# Nanobody swaps against a KEOPS complex Pcc1-like subunit

The target is a KEOPS complex Pcc1-like subunit from Methanomassiliicoccales.

Target sequence: MMSLELEVTYPDAASARAVMDALGPDNKGYVASEQRDSTIVFRMEAESAGTMRNTADDLLACLKVAEESVGLATERD

Starting nanobody, numbered sequentially along the chain: QVQLVESGGGLVQPGGSLRLSCAASGFTISDYYMYWVRQAPGKGPEWLSHMSPDGNTIKYTDSVKGRFTISRDNAKNTLYLQMNSLKPDDTAVYYCVAATVDLNESAYWGQGTQVTVSS

Backbone model:
């Protein structure tokens, strides 16, 4: 019974939508996602700290790939 | 230095099968989250499947679940995608991708291999 919320903000709503689409609808079980304008809010629940870490790590790696798929990761200059 | 090279794409009829390979060099694939992503003409990129570094977490998007299988051979440093029961909607360029959770490290991408499913 642990919960975590991550908020990620993009340059505009179109960018956030592109990332949501690239992630796909299959954020399973413990991860829910919602787009609010230019921000995506991720919520996850887990029964242990170990499971929460694995879920968060998986999400972060997936998010990196989605962002690069749509060309957003190159903005880190 | 770091390189991912996809192969095994081609033209296939509906209902057919293909096995894609992604040979990695310059890094060890079992240290990375490994992905298959595809992009069809005129469409955005689509995540298909990934495998965690330890190999214990494997996930698929619903549209390929039961038809596609991700696997790897650590001795050959190679990732695979077995694609069965192919449909015209599977026509796309397929990319192999490697990523860690390190926020300062970009993912590595292959150049892609074309899969065309047409009668």
């Amino acid at each position: 019974m642990m919960s975590l919320e991550l908020e990620v903000t993009y340059p505009d709503a179109a960018s956030a939508r592109a990332v949501m689409d690239a992630l796909g609808p299959d954020n399973k079980g413990y991860v829910a996602s919602e787009q609010r304008d230019s921000t995506i809010v991720f919520r996850m629940e887990a029964e242990s700290a170990g499971t929460m870490r694995n879920t968060a790590d998986d999400l972060l790696a997936c998010l990196k790939v989605a962002e690069e798929s749509v060309g957003l990761a190159t903005e880190r200059d | 230095q770091v390189q991912l090279v996809e192969s095994g794409g081609g033209l296939v009829q509906p209902g057919g099968s293909l096995r894609l390979s992604c040979a990695a060099s310059g890094f060890t694939i079992s240290d990375y989250y490994m992905y298959w992503v595809r992009q069809a003409p005129g469409k955005g990129p689509e995540w298909l499947s990934h495998m965690s570094p330890d190999g214990n977490t494997i996930k698929y998007t619903d549209s390929v679940k039961g038809r596609f299988t991700i696997s790897r051979d650590n001795a050959k440093n190679t990732l695979y995608l077995q694609m069965n029961s192919l449909k015209p909607d599977d026509t796309a360029v397929y990319y192999c991708v490697a990523a860690t959770v390190d926020l300062n490290e970009s993912a590595y991408w292959g150049q892609g291999t074309q899969v065309t499913v047409s009668s």

Every structure here is computed rather than measured, so read each effect on binding as a prediction.

## 1. Ala99Ile/Asn104Tyr

Assuming the Ala99Ile/Asn104Tyr variant were built, would it be expected to bind better than the starting design, the running best for now?

Prediction: Probably not; it would fall far short. Both positions lie in the binder's CDR3, where Ala99 only grazes the target's Lys64 and Val65, and Asn104 its Arg76. With both enlarged, the model cannot place the nanobody reliably. Crowding is plausible, but neither swap can be singled out.

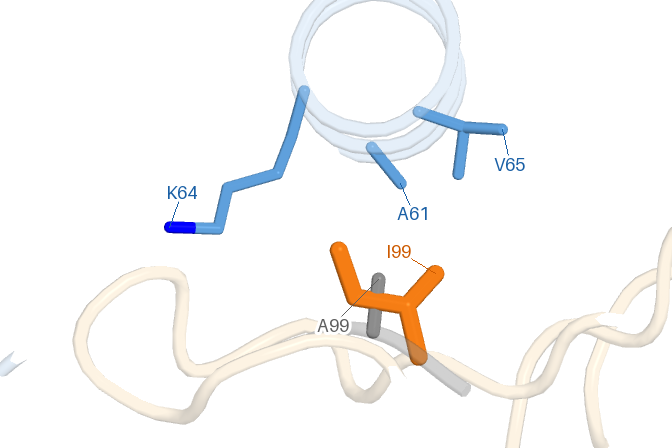
Ala99Ile beside Ala61, Lys64 and Val65, with the old side chain gray, the new one orange and the target's residues blue. These views use one predicted model apiece and draw its polar contacts as dashes; the discussion ignores those that don't recur across predictions.

## 2. Lys59Gly/Leu103Pro

True or false: Lys59Gly/Leu103Pro would cost the binder some of its predicted binding.

Prediction: True, binding is lost. Lys59 in CDR2 forms a salt bridge with the target's Asp58, which glycine cannot replace. In CDR3, Leu103 only brushes the target's Arg76, and proline makes no lasting contact. The missing charge pair is a likely cause, though proline may also constrain the loop.

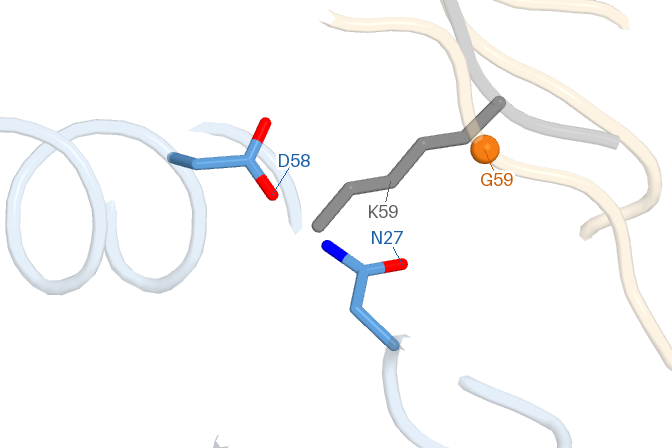
Lys59Gly with the target's Asn27 and Asp58.

## 3. Thr57Pro

Which direction does the predicted affinity move with Thr57Pro?

Prediction: Nowhere; it stays about level. The binder's Thr57, in CDR2, hardly reaches the target's Asp58, and proline has no persistent contact, so there seems little to lose. The swap is not kept.

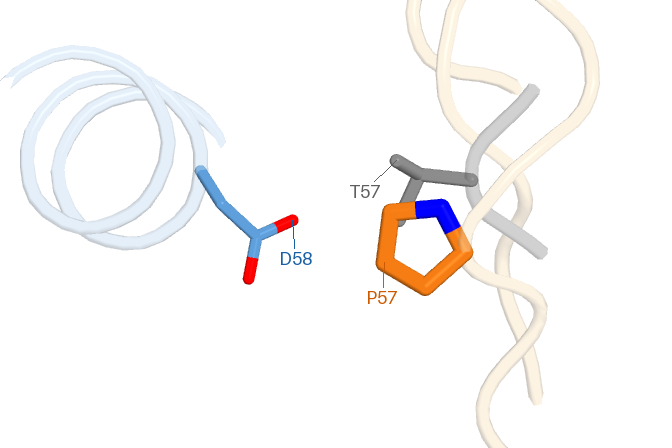
Thr57Pro near the target's Asp58.

## 4. Tyr35Arg/Val101Ile

If built, would Tyr35Arg/Val101Ile be expected to outbind the running best?

Prediction: Probably not; it would trail by a wide margin. Tyr35 in CDR1 lies against the target's Ala61, Cys62 and Val65 and hydrogen-bonds to the backbone of the first two. Val101 in CDR3 rests on the target's Asp57. The variant has no dependable binding mode. Burying a charge on a largely nonpolar patch is the likelier problem, although the isoleucine may contribute.

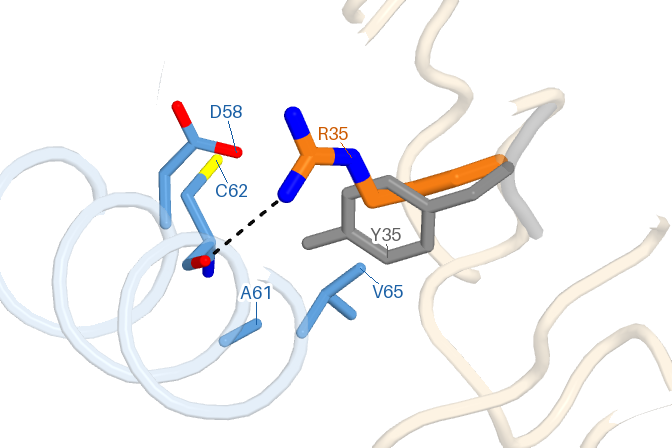
Tyr35Arg with the target's Asp58, Ala61, Cys62 and Val65.

## 5. Leu103Tyr/Ser106Gly

True or false: Leu103Tyr/Ser106Gly would weaken predicted binding.

Prediction: False; binding is roughly retained. In CDR3, Tyr103 finds no regular partner, and Gly106 skims the target's Lys64 and Glu68 just as serine does. The binder's Tyr33 picks up contact with the target's Asp57, without evident benefit. The replaced side chains apparently contribute little, and the running best stands.

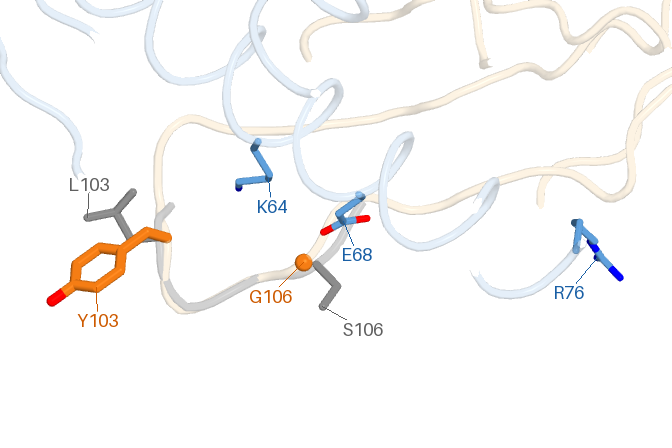
Leu103Tyr/Ser106Gly with the target's Lys64, Glu68 and Arg76.

## 6. Val97Pro/Ser106His

Which way does the modeled affinity go with Val97Pro/Ser106His?

Prediction: Upward. At the base of CDR3, Pro97 keeps valine's nonpolar contact with the target's Val65. His106 reaches farther than serine, lying against the target's Glu68 and hydrogen-bonding to it. A ring that can donate a hydrogen bond suits a carboxylate and may explain the gain, though proline could also help by stiffening the loop. Both swaps enter the running best.

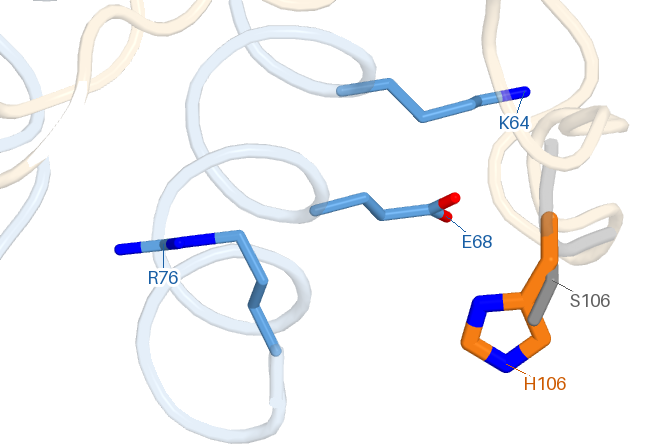
Ser106His with the target's Lys64, Glu68 and Arg76.

## 7. Tyr35Phe

Assuming Tyr35Phe were made, would it be predicted to beat the running best at binding the target?

Prediction: Most likely, yes. Removing the hydroxyl gives up hydrogen bonding to the backbone of the target's Ala61 and Cys62, while the ring still covers those residues and Val65. A buried hydroxyl must shed its water, and here the bonds it makes may not repay that cost. Phe35 is carried forward.

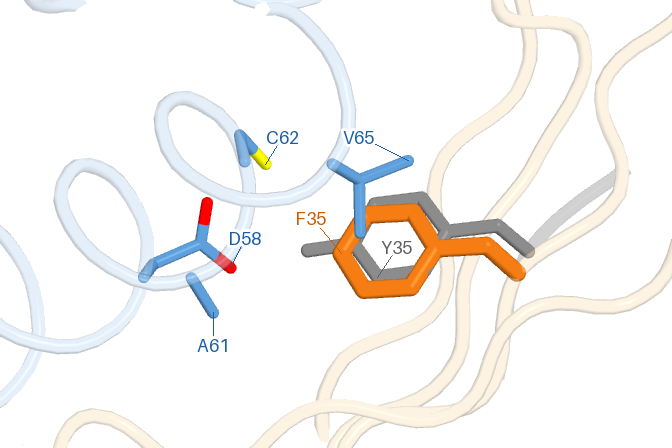
Tyr35Phe with the target's Asp58, Ala61, Cys62 and Val65.

## 8. Tyr33Trp/Thr100Asn

True or false: Tyr33Trp/Thr100Asn would give up some predicted binding.

Prediction: False; it gains binding. In CDR1, the broader Trp33 ring covers the target's Asp57 as well as Asp58 and Ala61. In CDR3, Asn100 keeps the backbone hydrogen bond to the target's Lys64 and adds a side-chain bond, as suits an amide next to lysine. The binder's Ala107 also settles against that lysine.

These gains seem to outweigh the loss of framework contacts from Gln39 to the target's Ala73 and from Trp47 to its Ala22. The swaps share the credit, and both join the running best.

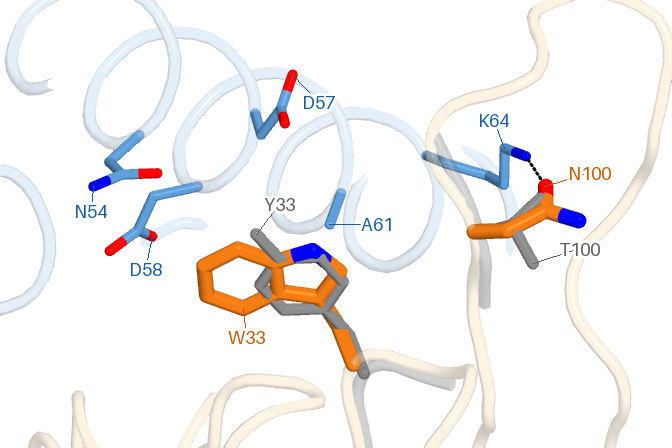
Tyr33Trp/Thr100Asn with the target's Asn54, Asp57, Asp58, Ala61 and Lys64.

## 9. Phe35Tyr/Val101Leu

Where does Phe35Tyr/Val101Leu take the predicted affinity?

Prediction: Sharply downward. Tyr35 regains its hydrogen bonding to the target's backbone. Val101 by now touches the target's Asp57 and Leu60, but leucine keeps only Asp57. In the framework, Trp47 loses the target's Asn27, and Thr61 and Asp62 lose hydrogen bonds to its Asp26. Variant 7 suggests that the hydroxyl explains part of the drop, and leucine's different shape may add to it. Neither swap is kept.

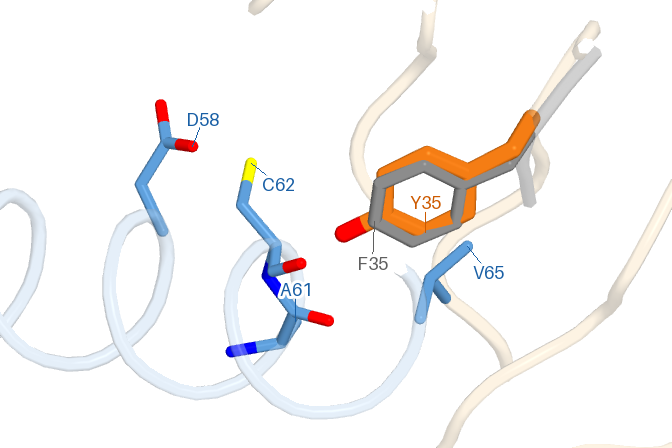
Phe35Tyr with the target's Asp58, Ala61, Cys62 and Val65.

## 10. His106Pro

Would a His106Pro variant be expected to bind better than the running best?

Prediction: Probably not; it would fall short. Proline cannot donate histidine's hydrogen bond to the target's Glu68, and it only grazes that residue and Lys64. The binder's Trp47 and Asp62 also lose contacts with the target's loop at Asn27 and Asp26. This lone swap supports a real role for His106, though proline's backbone restraint may matter too.

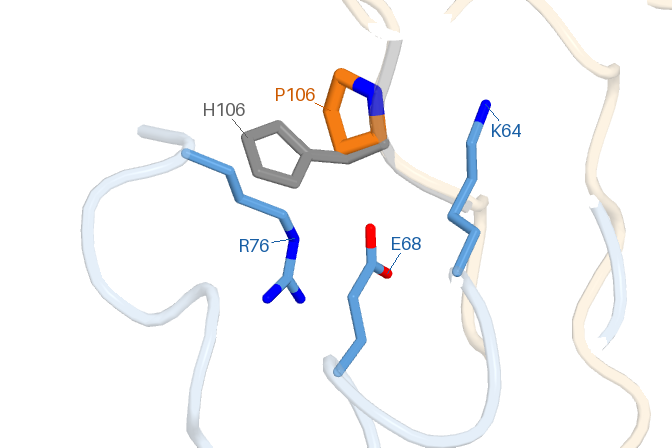
His106Pro with the target's Lys64, Glu68 and Arg76.

## 11. Phe35Ile

True or false: Phe35Ile would cost the binder predicted affinity.

Prediction: False; binding holds about steady. Isoleucine keeps contact with the target's Val65 but gives up Ala61 and Cys62. Perhaps in compensation, the binder's Trp47 forms a backbone hydrogen bond with the target's Ala22, and His50 bonds to its Asn27. Nonpolar character seems to matter more here than a ring. With no gain, Phe35 stays.

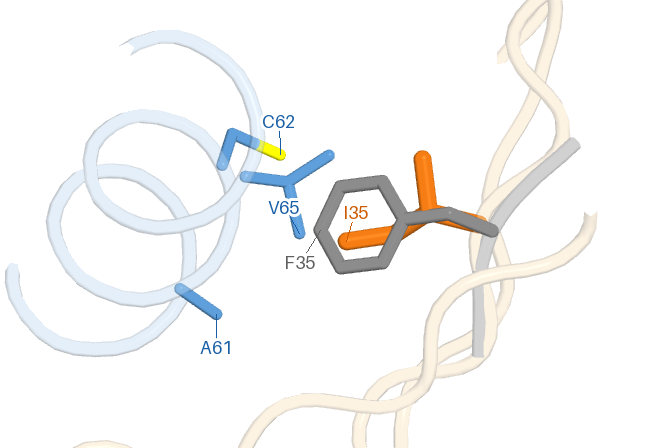
Phe35Ile with the target's Ala61, Cys62 and Val65.

## 12. His50Thr/Pro97Lys

Which direction does the computed affinity move with His50Thr/Pro97Lys?

Prediction: Far downward. His50 in CDR2 hydrogen-bonds to the target's Asp58, and Pro97 sits against its Val65. With both replaced, no convincing complex emerges. Threonine may be too short to reach the aspartate, and lysine brings charge to a nonpolar contact; either could be responsible.

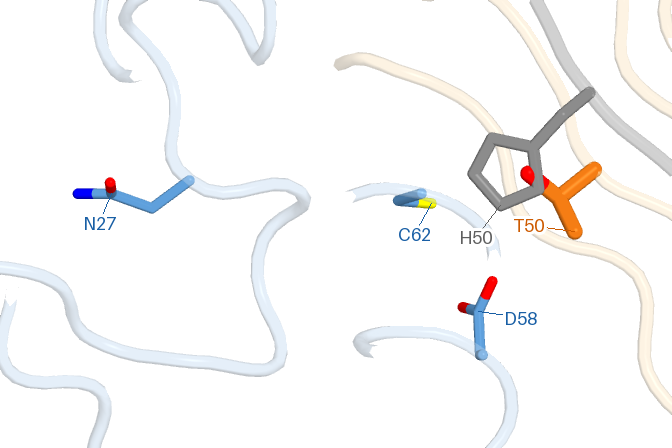
His50Thr with the target's Asn27, Asp58 and Cys62.

## 13. Val101His

Assuming Val101His were built, would its predicted binding surpass that of the running best?

Prediction: Probably not; it would be weaker. Valine fits against the target's Asp57 and Leu60, whereas histidine holds on to neither. The binder's Trp47 gains a backbone hydrogen bond with the target's Ala22, but that appears insufficient. This CDR3 position seems to favor a compact nonpolar side chain.

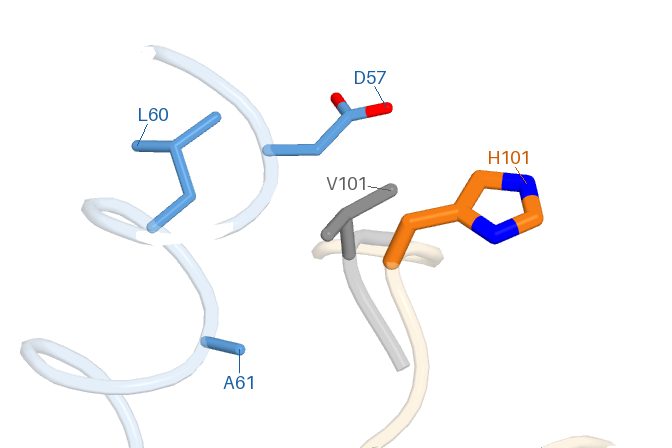
Val101His with the target's Asp57, Leu60 and Ala61.

## 14. Phe35Tyr/Pro97Arg

True or false: Phe35Tyr/Pro97Arg would reduce predicted binding.

Prediction: True, and the loss is large. Tyr35 again bonds to the target's backbone. Arg97 keeps contact with the target's Val65, adding a salt bridge to Glu68 and a hydrogen bond to Ser69. However, the binder's Trp109 loses its packing against Val65 and its hydrogen bond to Glu68, and Val101 leaves the target's Leu60. Arginine may displace useful contacts, compounding the likely cost of the hydroxyl.

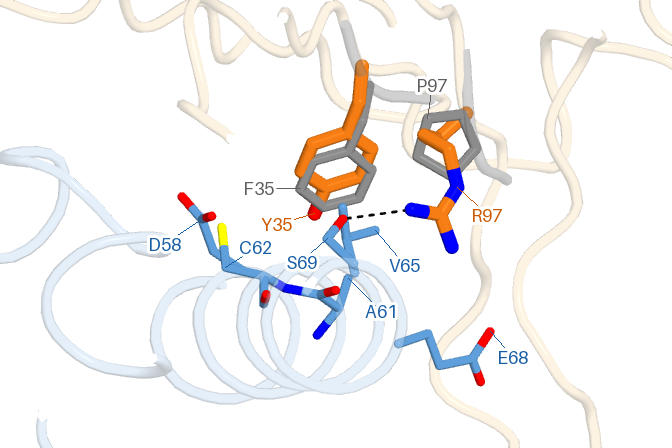
Phe35Tyr/Pro97Arg with the target's Asp58, Ala61, Cys62, Val65, Glu68 and Ser69.

## 15. Phe35Arg/Lys59His

How does the predicted affinity shift with Phe35Arg/Lys59His?

Prediction: Steeply downward. As in variant 4, which also has Arg35, the model finds no reliable placement. Arginine replaces the ring on the target's Ala61, Cys62 and Val65, while the shorter, mostly neutral histidine is a poor substitute in the salt bridge to its Asp58. Both swaps plausibly hurt.

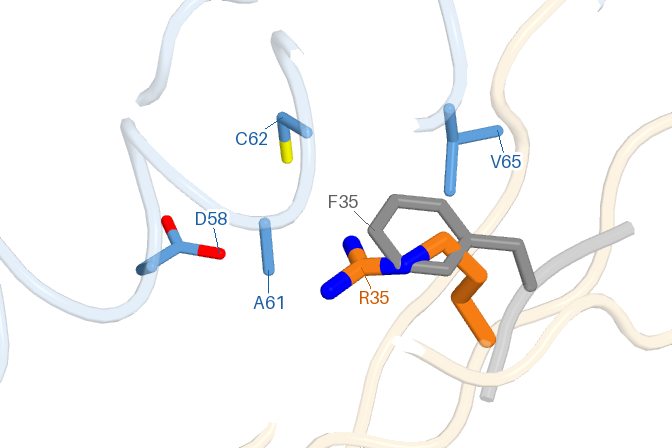
Phe35Arg with the target's Asp58, Ala61, Cys62 and Val65.

## 16. Phe35Ile/His106Phe

If Phe35Ile/His106Phe were made, would it be expected to bind the target better than the running best?

Prediction: Probably not; it would lag far behind. The modeled complex is too uncertain for its contacts to be read. Ile35 alone is tolerated in variant 11, so suspicion falls on Phe106 or on the combination. Phenylalanine offers a ring but cannot reproduce histidine's hydrogen bond to the target's Glu68.

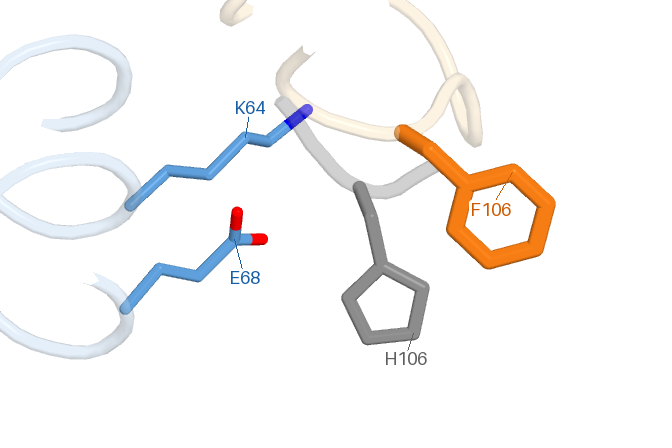
His106Phe, laid onto the earlier design's pose, with the target's Lys64 and Glu68.

## 17. Ala99Arg/Glu105Arg

True or false: Ala99Arg/Glu105Arg would lower predicted binding.

Prediction: True; a great deal is lost. Ala99 now rests on the target's Ala61, and arginine extends that contact to Lys64. Arg105 lacks the backbone hydrogen bond that Glu105 makes to this lysine.

The nanobody shifts: Asn100 loses its bonds to the target's Lys64, and Val101 leaves its Asp57. New contacts from Leu103 to the target's Leu60 and from Trp47 to its Ala22 do not compensate. Added bulk and positive charge beside a lysine probably disrupt CDR3.

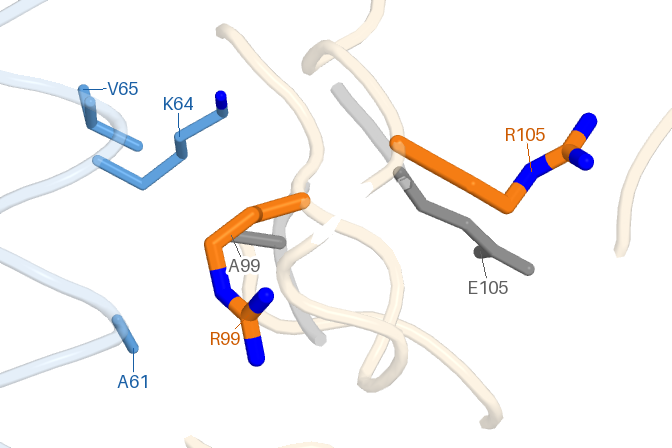
Ala99Arg/Glu105Arg with the target's Ala61, Lys64 and Val65.

## 18. Phe35Tyr/Ala107Gly

Which way does the expected affinity move with Phe35Tyr/Ala107Gly?

Prediction: Downward. Tyr35 restores its hydrogen bonding to the target's backbone. In CDR3, Gly107 keeps the backbone bond to the target's Glu68 but has no methyl group to lay against Lys64. The binder's Ala99 gains contact with that lysine, while His106 loses its hold on Glu68. A looser loop and the returning hydroxyl could each contribute, and neither swap is kept.

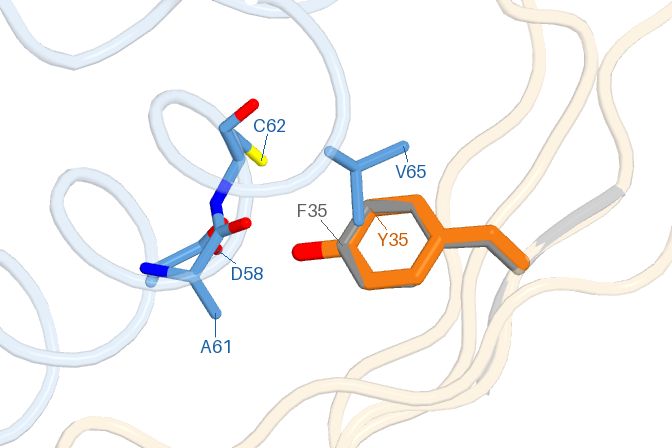
Phe35Tyr with the target's Asp58, Ala61, Cys62 and Val65.

## The best design and what the target favors

The best design is variant 8, which carries Tyr33Trp/Tyr35Phe/Val97Pro/Thr100Asn/Ser106His. It is predicted to bind far better than the starting nanobody, and its interface is modeled with confidence.

Final sequence: QVQLVESGGGLVQPGGSLRLSCAASGFTISDYWMFWVRQAPGKGPEWLSHMSPDGNTIKYTDSVKGRFTISRDNAKNTLYLQMNSLKPDDTAVYYCPAANVDLNEHAYWGQGTQVTVSS

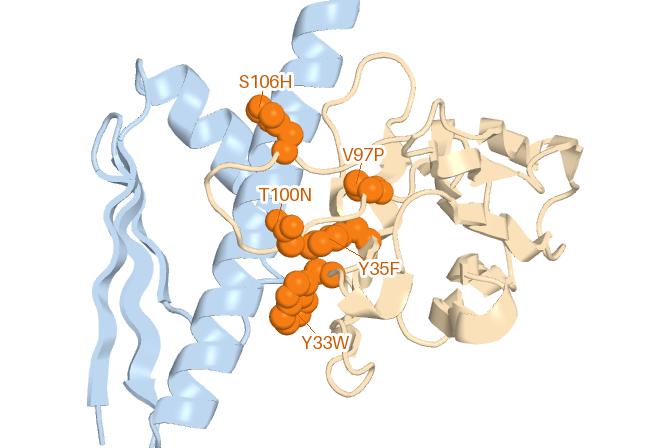
The whole final complex, with the target pale blue, the binder pale orange and the side chains that differ from the start as orange spheres.

The predictions favor nonpolar side chains over the target's helical patch of Ala61, Cys62 and Val65: phenylalanine or isoleucine at binder position 35, a compact residue such as proline at 97, and a small alanine at 99. Alongside, the binder's Trp33 covers the target's Asp57, Asp58 and Ala61, and Val101 fits its Asp57 and Leu60.

Around that patch, the target's charges call for polar partners. Its Asp58 pairs with the binder's His50 and Lys59, its Lys64 with Asn100 and the CDR3 backbone, and its Glu68 with His106, Trp109 and the backbone of Ala107. The framework, never swapped here, extends the interface: Pro45 meets the target's Ser69 and Val70, while Trp47, Thr61 and Asp62 meet its loop at Asp26 and Asn27. Binder positions 57 and 103 appear to contribute little.

The predictions argue against a hydroxyl or a charge at binder position 35, long basic residues at 97, bulk at 99, and larger replacements for Val101. They also discourage removing the partners of the target's Asp58 and Glu68. Several of these warnings rest on paired swaps, so individual blame is uncertain. Overall, the models favor a snug nonpolar center with its polar rim intact, and an added hydrogen bond or salt bridge seems to help only when that fit is preserved.